Side-chain replacements in a nanobody against a thioredoxin fold protein

The target is a thioredoxin fold domain-containing protein from Flavobacteriaceae.

Target sequence: MSTSRLWKIVISLCVLCALSFAPHKDLDSKYTLILFEGSDWCMNCIRFEKNVLSSTYVKYFFSQEDIEVERIDFPQKKKLKQEIKDYNAKVAEEYDFKGIFPTILLINNSTDKVITLEYHDQSPADFVSQIKSNLSK

Starting nanobody (VHH), numbered sequentially rather than by an antibody scheme: QLQLVESGGGLVQAGGSLRLSCTASGRTLTMGWFRQGPGKEREFVALIRWSIGFTYYADSVKGRFTISRDNAKNTLYLQMNSLKSEDTAVYYCAASSGMTIGAERYQYWGKGTRVTVSS

The two are predicted to dock like this:
């Protein structure tokens, strides 16, 4: 093996090591967490955002488990462009959103399985434990 | 690096049809089409969420355009029917890890394919 071939092999191995943790030919998350919320009026939603989703512990866990958060917001004070309102309504229809705020869905993007998560003012750790229980199934 | 390659653009008469293709070098969760007409800002056209077949269309193309995919070929299609002069634009394929119509949330973009609709 020539030195130029060996050097290219070493570079390729370093790139592969880096890519095994940030893989990308692919641009999909393993999971999607859809949050149906009322960001400027729903007190449970505001507490969920403030106490759970903003937590460094939860953010780290989501990064490690490849969970992407998608917020579908139905504000009462903030004005949304009509195209955003129409898009949010279409997503709500697709997932059979019943108008209960918040609604939190965990979607496995490889199987399309949808699991409803519950928020009852539990700690960030307890919320993560709920997710871990569902990921192990 | 995810790569997106569009094809199928060209010149077509008003009322005609054209099919655009976009081949991706890897899997994506959401793929979409955007377009930029002469002197206009880039605008959303359509999206598909790969895993569940969720589709969404801009009002300006709803009922005339159909987005679809072929999983075996890792290829996205845009069937454009009843074309109008207003549809003249460079059409871009884009990919996102999220579910979104906002261009700013699409991480990868093709170079675009030109569609010209003549009267």
């Amino acid at each position: 093996m020539s030195t130029s071939r060996l050097w290219k092999i070493v570079i390729s191995l370093c790139v592969l090591c880096a890519l095994s943790f940030a893989p990308h030919k692919d641009l999909d998350s393993k999971y999607t967490l859809i949050l149906f919320e009322g960001s400027d009026w729903c007190m449970n939603c505001i507490r969920f955002e403030k106490n759970v989703l903003s937590s460094t512990y939860v953010k780290y866990f989501f990064s490690q488990e490849d969970i992407e958060v998608e917020r579908i917001d139905f504000p009462q004070k903030k004005k949304l462009k009509q195209e955003i309102k129409d898009y949010n309504a279409k997503v709500a229809e697709e997932y059979d959103f019943k108008g209960i705020f918040p609604t939190i869905l965990l979607i496995n993007n490889s199987t399309d399985k949808v699991i409803t998560l519950e928020y009852h003012d539990q700690s960030p750790a307890d919320f993560v434990s709920q997710i871990k229980s569902n990921l192990s199934k | 690096q995810l790569q997106l390659v569009e094809s199928g653009g060209g010149l077509v008469q008003a009322g005609g049809s054209l099919r655009l293709s976009c081949t991706a070098s890897g899997r994506t969760l959401t793929m979409g089409w955007f377009r930029q007409g002469p002197g206009k800002e880039r605008e959303f056209v359509a999206l598909i969420r790969w895993s569940i077949g969720f589709t969404y269309y801009a009002d300006s193309v709803k009922g005339r355009f159909t987005i679809s995919r072929d999983n075996a070929k890792n290829t996205l299609y845009l069937q454009m029917n009843s074309l109008k002069s207003e549809d003249t634009a460079v059409y871009y394929c884009a990919a996102s890890s999220g579910m979104t119509i906002g261009a700013e949330r699409y991480q990868y973009w093709g170079k675009g394919t030109r569609v010209t609709v003549s009267s």

Every structure and every effect on binding described here comes from computation, not from experiment.

The first round makes the replacement R49Q in the binder, where R49 hydrogen-bonds to target T32 and N109. Evaluated for its effect on binding, R49Q is predicted to be strongly unfavorable, so the starting design remains the running best. The variant cannot be placed reliably on the target. Glutamine can also form hydrogen bonds, which suggests that arginine's reach or positive charge matters here.

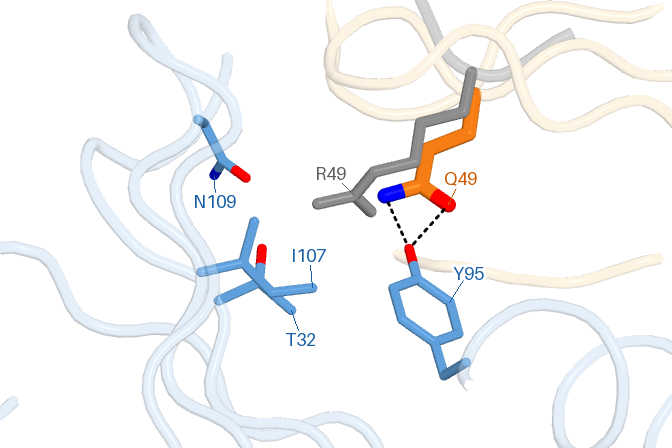
R49Q beside target T32, Y95, I107 and N109, with the old side chain in gray, the new one in orange and target residues in blue. Throughout, dashed lines are the polar contacts of just the one model drawn; the text counts only contacts that most of the models share.

Next comes F54H, at a binder phenylalanine lying against the target's helical residues Y87, K90 and E94. When you put F54H into the binder, predicted affinity falls, and the replacement is dropped. Histidine hydrogen-bonds to E94 but leaves Y87 and K90. Elsewhere, binder R49 trades its bond to target T32 for a salt bridge with E94, and binder L29 loses target L27 and N109. The smaller, more polar ring probably covers the helix less well.

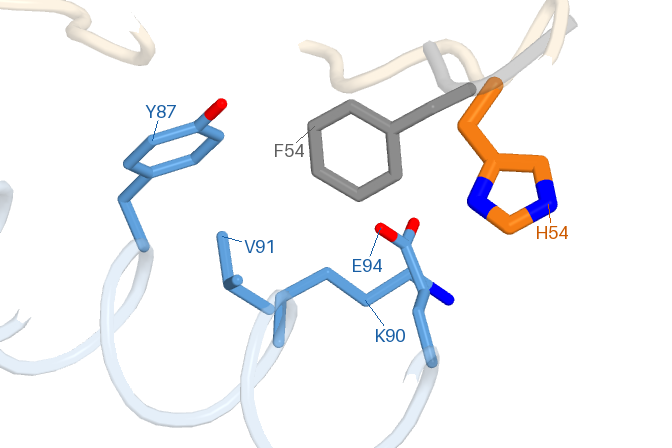
F54H with target Y87, K90, V91 and E94.

Round three tries G26A, at a binder glycine that only grazes target K25 and D26. Applied to the running best, G26A disfavors modelled binding and is set aside. Alanine brushes target H24 and K25, while target L27 loses its backbone hydrogen bond with binder L29 and its contact with binder S97 and Q107. Glycine may allow a loop shape that alanine resists.

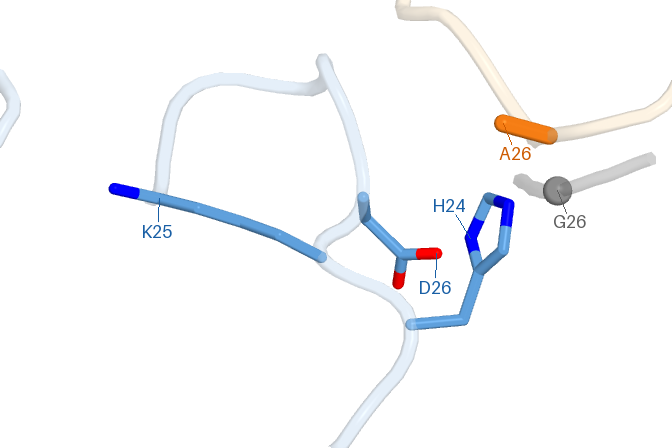
G26A with target H24, K25 and D26.

Round four tests M99L. Binder M99 rests against target E70 and V91, and its backbone hydrogen-bonds to target E70 and Y87. Here M99L lowers predicted binding, so methionine stays. Leucine preserves these contacts except for the hydrogen bond to E70, perhaps because its branched side chain nudges the backbone.

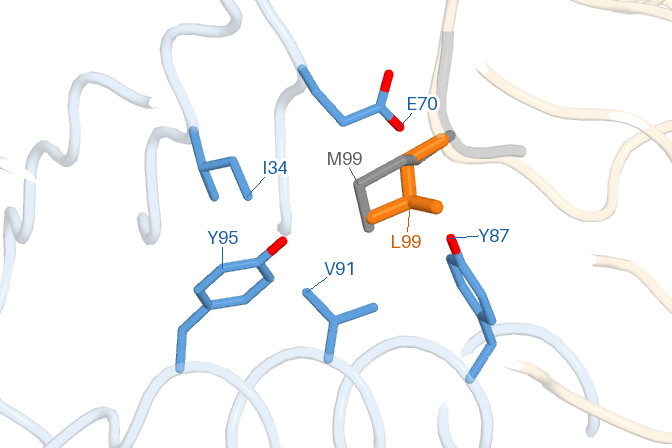
M99L with target I34, E70, Y87, V91 and Y95.

Round five makes T28S, at a binder threonine in marginal contact with target L27 and D28. The computed call on binding is favorable, and this variant becomes the running best. Serine settles against L27 and hydrogen-bonds to its backbone. Removing threonine's methyl group plausibly lets the hydroxyl approach the target loop more closely.

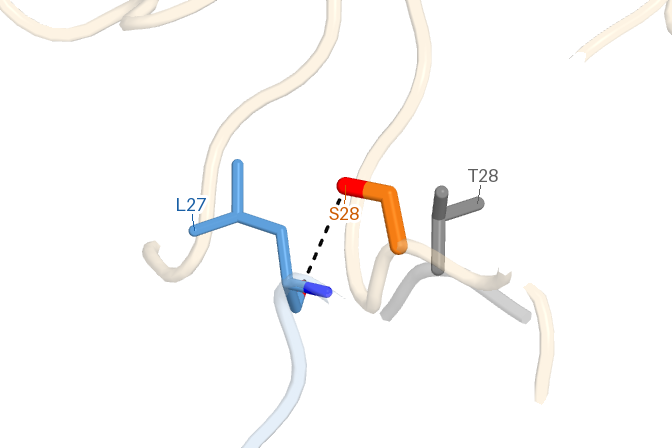
T28S with target L27.

Round six tries G98L, where the binder's glycine skims target E68 and E70. With G98L in the binder, predicted affinity roughly holds, and the running best is unchanged. Leucine makes only glancing contact with target E68, V69 and E70. Binder S28 and S97 lose their hydrogen bonds to target L27 and E68, respectively, and binder M99 no longer rests on E70. The extra bulk seems tolerated but finds no pocket to fill.

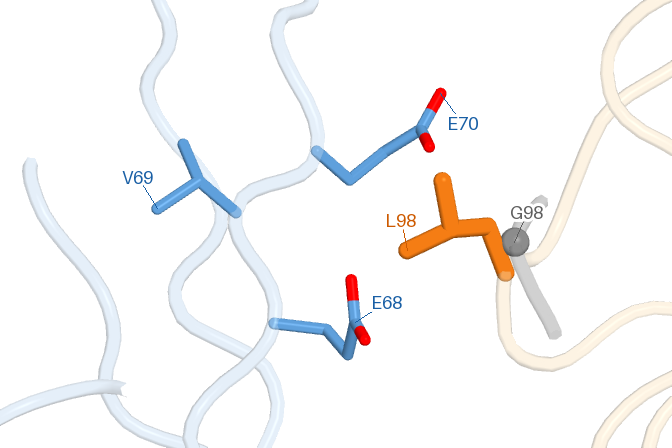
G98L with target E68, V69 and E70.

Round seven returns to the binder ring that covers target Y87, K90 and E94, this time with F54E. On the running best, it is predicted to disfavor binding heavily and is discarded. No dependable bound arrangement emerges. Glutamate presumably gives up aromatic packing while bringing a negative charge near target E94.

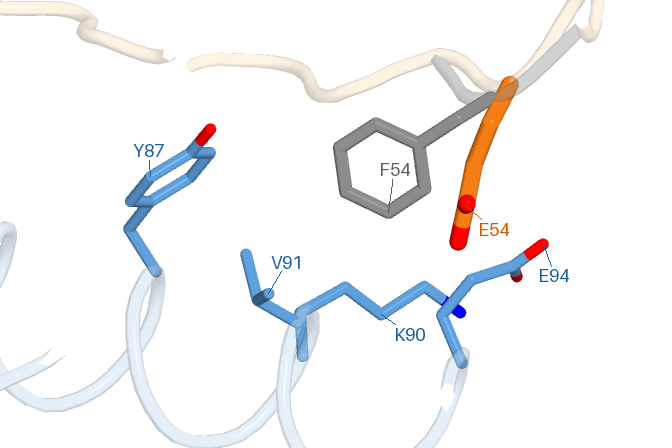
F54E laid onto the earlier design's pose, with target Y87, K90, V91 and E94.

Round eight repeats M99L, now in the binder carrying S28. M99 still contacts target E70 and V91 and bonds through its backbone to target E70 and Y87. Here M99L keeps modelled binding about steady and is not adopted. This time leucine retains the backbone bonds but loses V91. The same replacement can thus fare differently in different backgrounds, although leucine offers an advantage in neither.

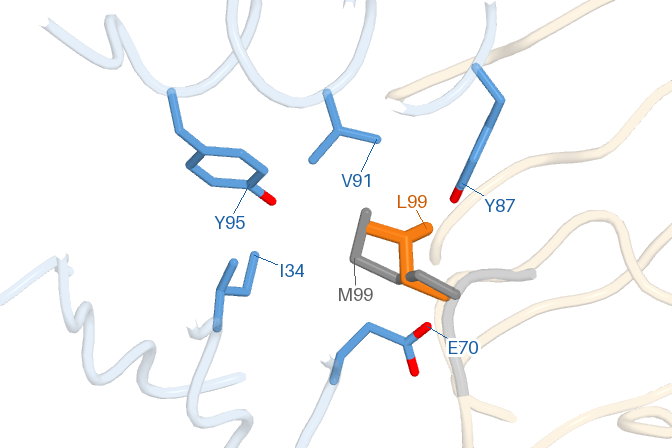
M99L with target I34, E70, Y87, V91 and Y95.

Round nine makes R49Y, replacing the binder arginine that bonds to target T32 and N109 in the starting design. The predicted effect on binding is strongly unfavorable, and arginine is retained. As with glutamine, the model finds no trustworthy placement. Apparently neither a neutral amide nor a rigid aromatic ring can stand in for this long, charged hydrogen-bond donor.

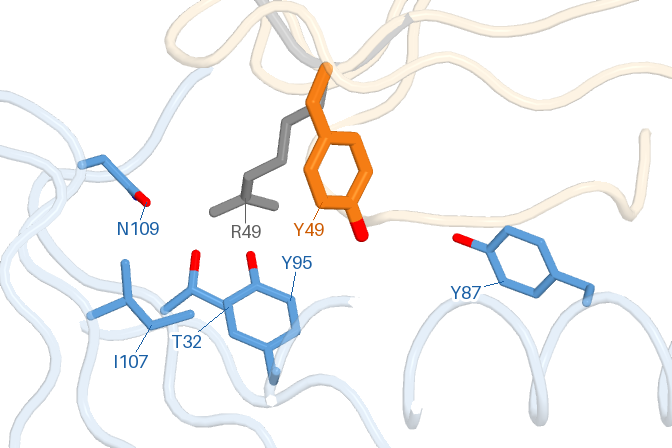
R49Y laid onto the earlier design's pose, with target T32, Y87, Y95, I107 and N109.

Round ten tests R27Y. Binder R27 forms salt bridges with target D26 and D28, and its backbone hydrogen-bonds to target D26 and L27. When you introduce R27Y, expected affinity falls sharply, so the running best stands. Tyrosine merely brushes D26 and L27, and binder S28, L29 and Q107 lose interactions with L27 too. The positive charge likely anchors this binder loop to the acidic target loop.

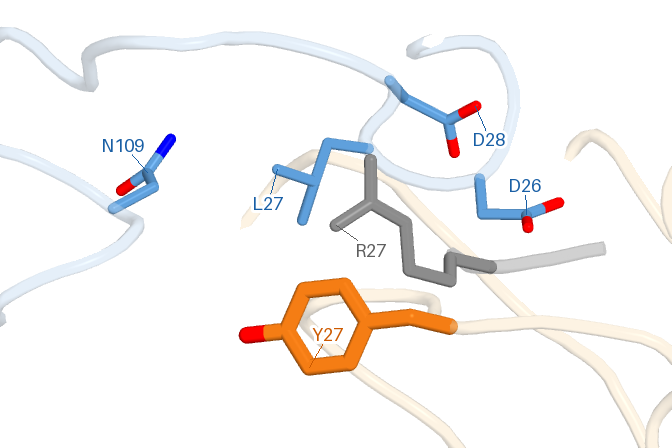
R27Y with target D26, L27, D28 and N109.

Round eleven tries S96T, at a binder serine that just reaches target L27. Applied to the running best, S96T favors predicted binding and is carried forward with T28S. Threonine itself still hardly meets L27. Instead, binder L29 gains contact with target S29, and binder M99 with target Y95, while binder R27 loses its salt bridge to target D26 and binder S28 its hydrogen bond to L27. The local contacts do not explain the gain, which may come from a shift in the neighboring loops.

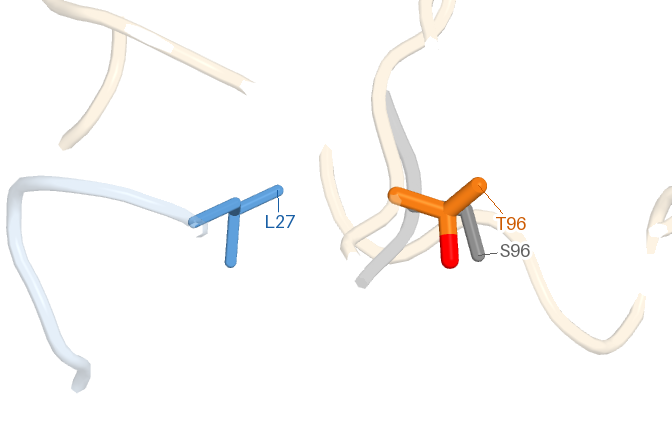
S96T with target L27.

Round twelve makes L29Y. Binder L29 nestles against target D28, S29 and N109 and shares a backbone-to-backbone hydrogen bond with target L27. Here L29Y greatly lowers computed binding and is dropped. Tyrosine still contacts D28 and N109, and its backbone bonds to D28, but the L27 bond and S29 contact disappear. The larger ring probably pushes the paired backbones out of alignment.

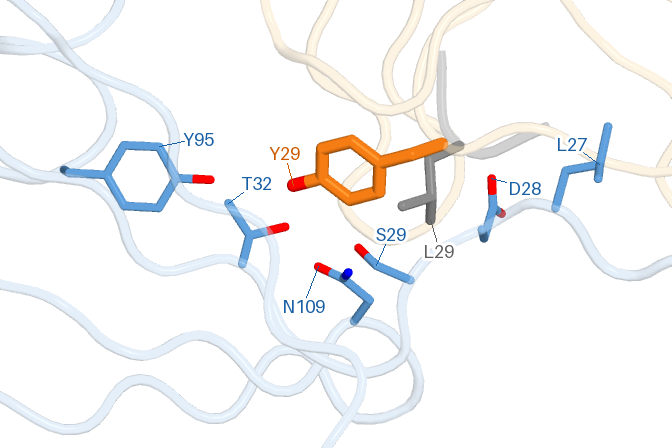
L29Y with target L27, D28, S29, T32, Y95 and N109.

Round thirteen tests S28E, at a binder serine that now only grazes target L27. The call for predicted binding is strongly unfavorable, and serine stays. There is no reliable complex to inspect, but glutamate may be too long for this spot, and target D26 and D28 may repel it.

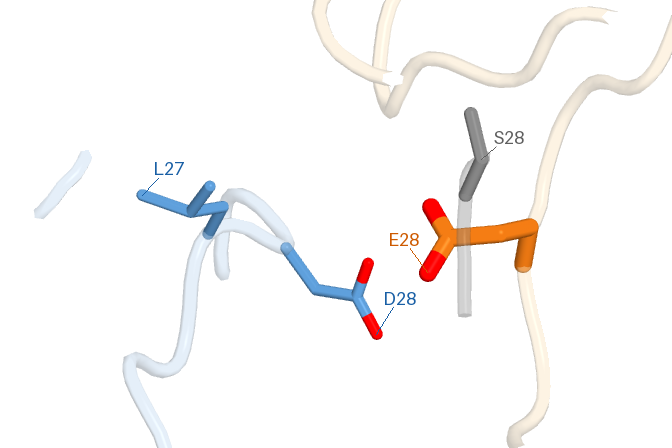
S28E with target L27 and D28.

Round fourteen tries Y56T. Binder Y56 lies against target Y87 and K90 and hydrogen-bonds to the Y87 backbone. Put Y56T into the binder and modelled affinity falls steeply, so tyrosine is kept. The variant's position on the target is uncertain. Threonine has a hydroxyl too, but is probably too short to reach the helix as the ring does.

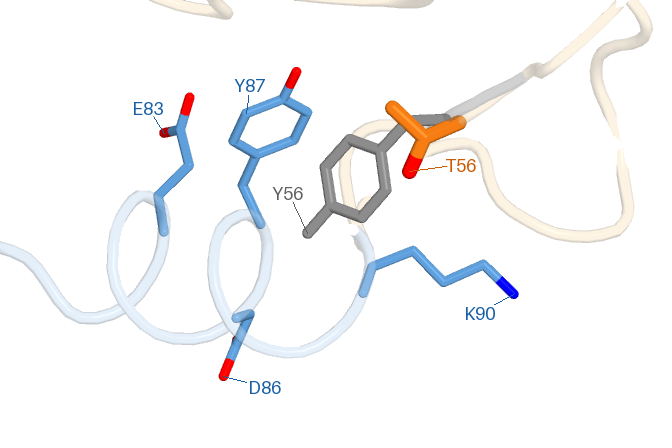
Y56T laid onto the earlier design's pose, with target E83, D86, Y87 and K90.

Round fifteen makes S28L, again at the binder serine in light contact with target L27. Added to the running best, it strongly disfavors predicted binding and is set aside. Leucine does press against L27, and binder M99 picks up target I34. However, binder R27 loses its salt bridge with target D28, and binder L29 loses its backbone bond to L27 and its contact with target S29. Taken with threonine and glutamate, this suggests that position 28 needs to be small for its neighbors to seat properly.

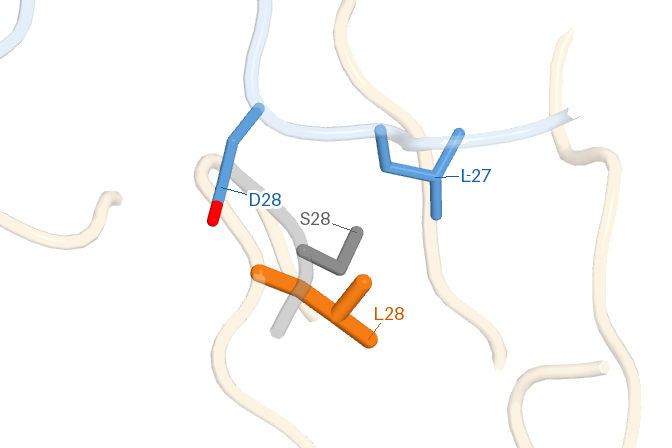
S28L with target L27 and D28.

Round sixteen tests I101P, at a binder isoleucine resting on the target's helical E83, I84 and Y87. Here I101P markedly lowers expected binding and is not kept. Proline touches the same residues, but contacts shift elsewhere. Binder Y56 loses its hydrogen bond to Y87, binder L2 leaves target L27, binder R27 settles against target D28, and binder M99 exchanges target Y95 for I34 and Y87. Proline's constrained backbone may distort the loop, though the contacts alone do not account for so large a drop.

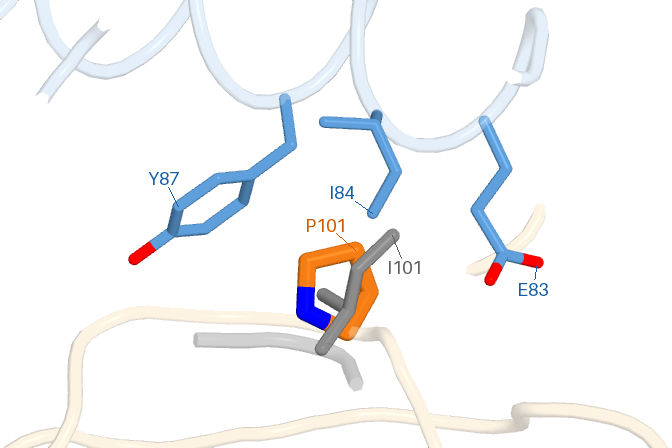
I101P with target E83, I84 and Y87.

Round seventeen tries M99W. Binder M99 now contacts target E70, V91 and Y95, with backbone hydrogen bonds to target E70 and Y87. Evaluated for binding, M99W is predicted to be favorable and joins the running best. Tryptophan spans target I34, E70, V91 and Y95 and keeps the bond to E70, though not to Y87, while binder L29 loses target S29. The broad indole ring likely fills this largely hydrophobic patch between strands and helix better than methionine or leucine.

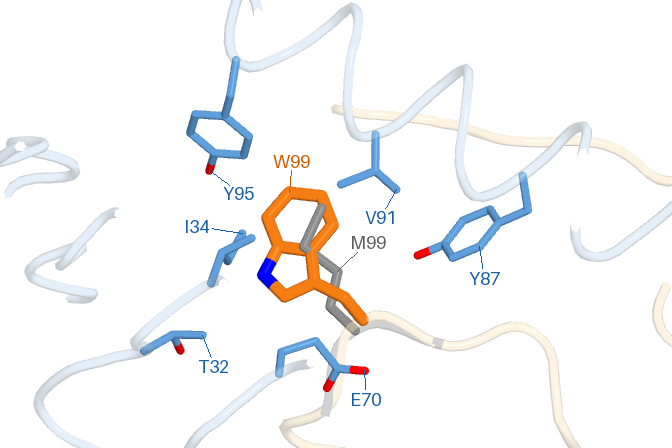
M99W with target T32, I34, E70, Y87, V91 and Y95.

The best design overall carries T28S, S96T and M99W. It ranks far above the start in predicted binding, and its interface is modelled with confidence.

Final sequence: QLQLVESGGGLVQAGGSLRLSCTASGRSLTMGWFRQGPGKEREFVALIRWSIGFTYYADSVKGRFTISRDNAKNTLYLQMNSLKSEDTAVYYCAATSGWTIGAERYQYWGKGTRVTVSS

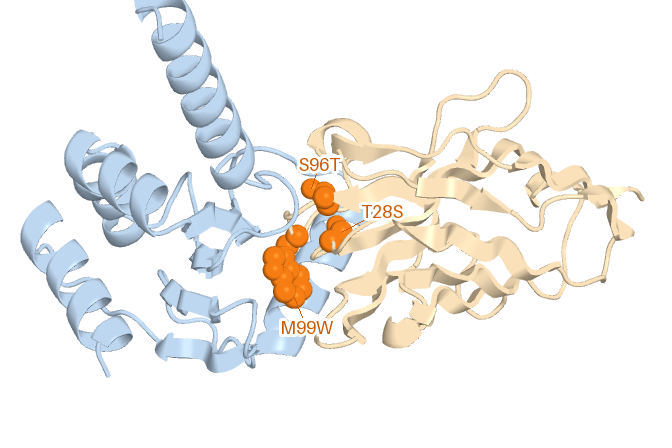
The whole final complex, with the target in pale blue, the binder in pale orange and the side chains that differ from the start as orange spheres.

Against this target, the predictions favor a binder that covers the helix and adjoining strands with aromatic and hydrophobic side chains. Binder F54 and Y56 lie over target Y87 and K90, binder I101 meets target E83, I84 and Y87, and binder W99 reaches target I34, V91 and Y95. They also favor arginine at binder position 49, which bonds to target T32, and threonine at binder position 96, whose benefit appears indirect.

Facing the acidic target loop from D26 to D28, the preferred binder residues are a flexible G26, a positive R27, a small S28 and an aliphatic L29, although their contacts vary between models and most are absent from the final one. The predictions argue against removing either arginine, adding bulk at binder positions 26, 28 or 29, placing a negative charge at 28 or 54, swapping the rings at 54 or 56 for smaller polar groups, and putting proline at 101.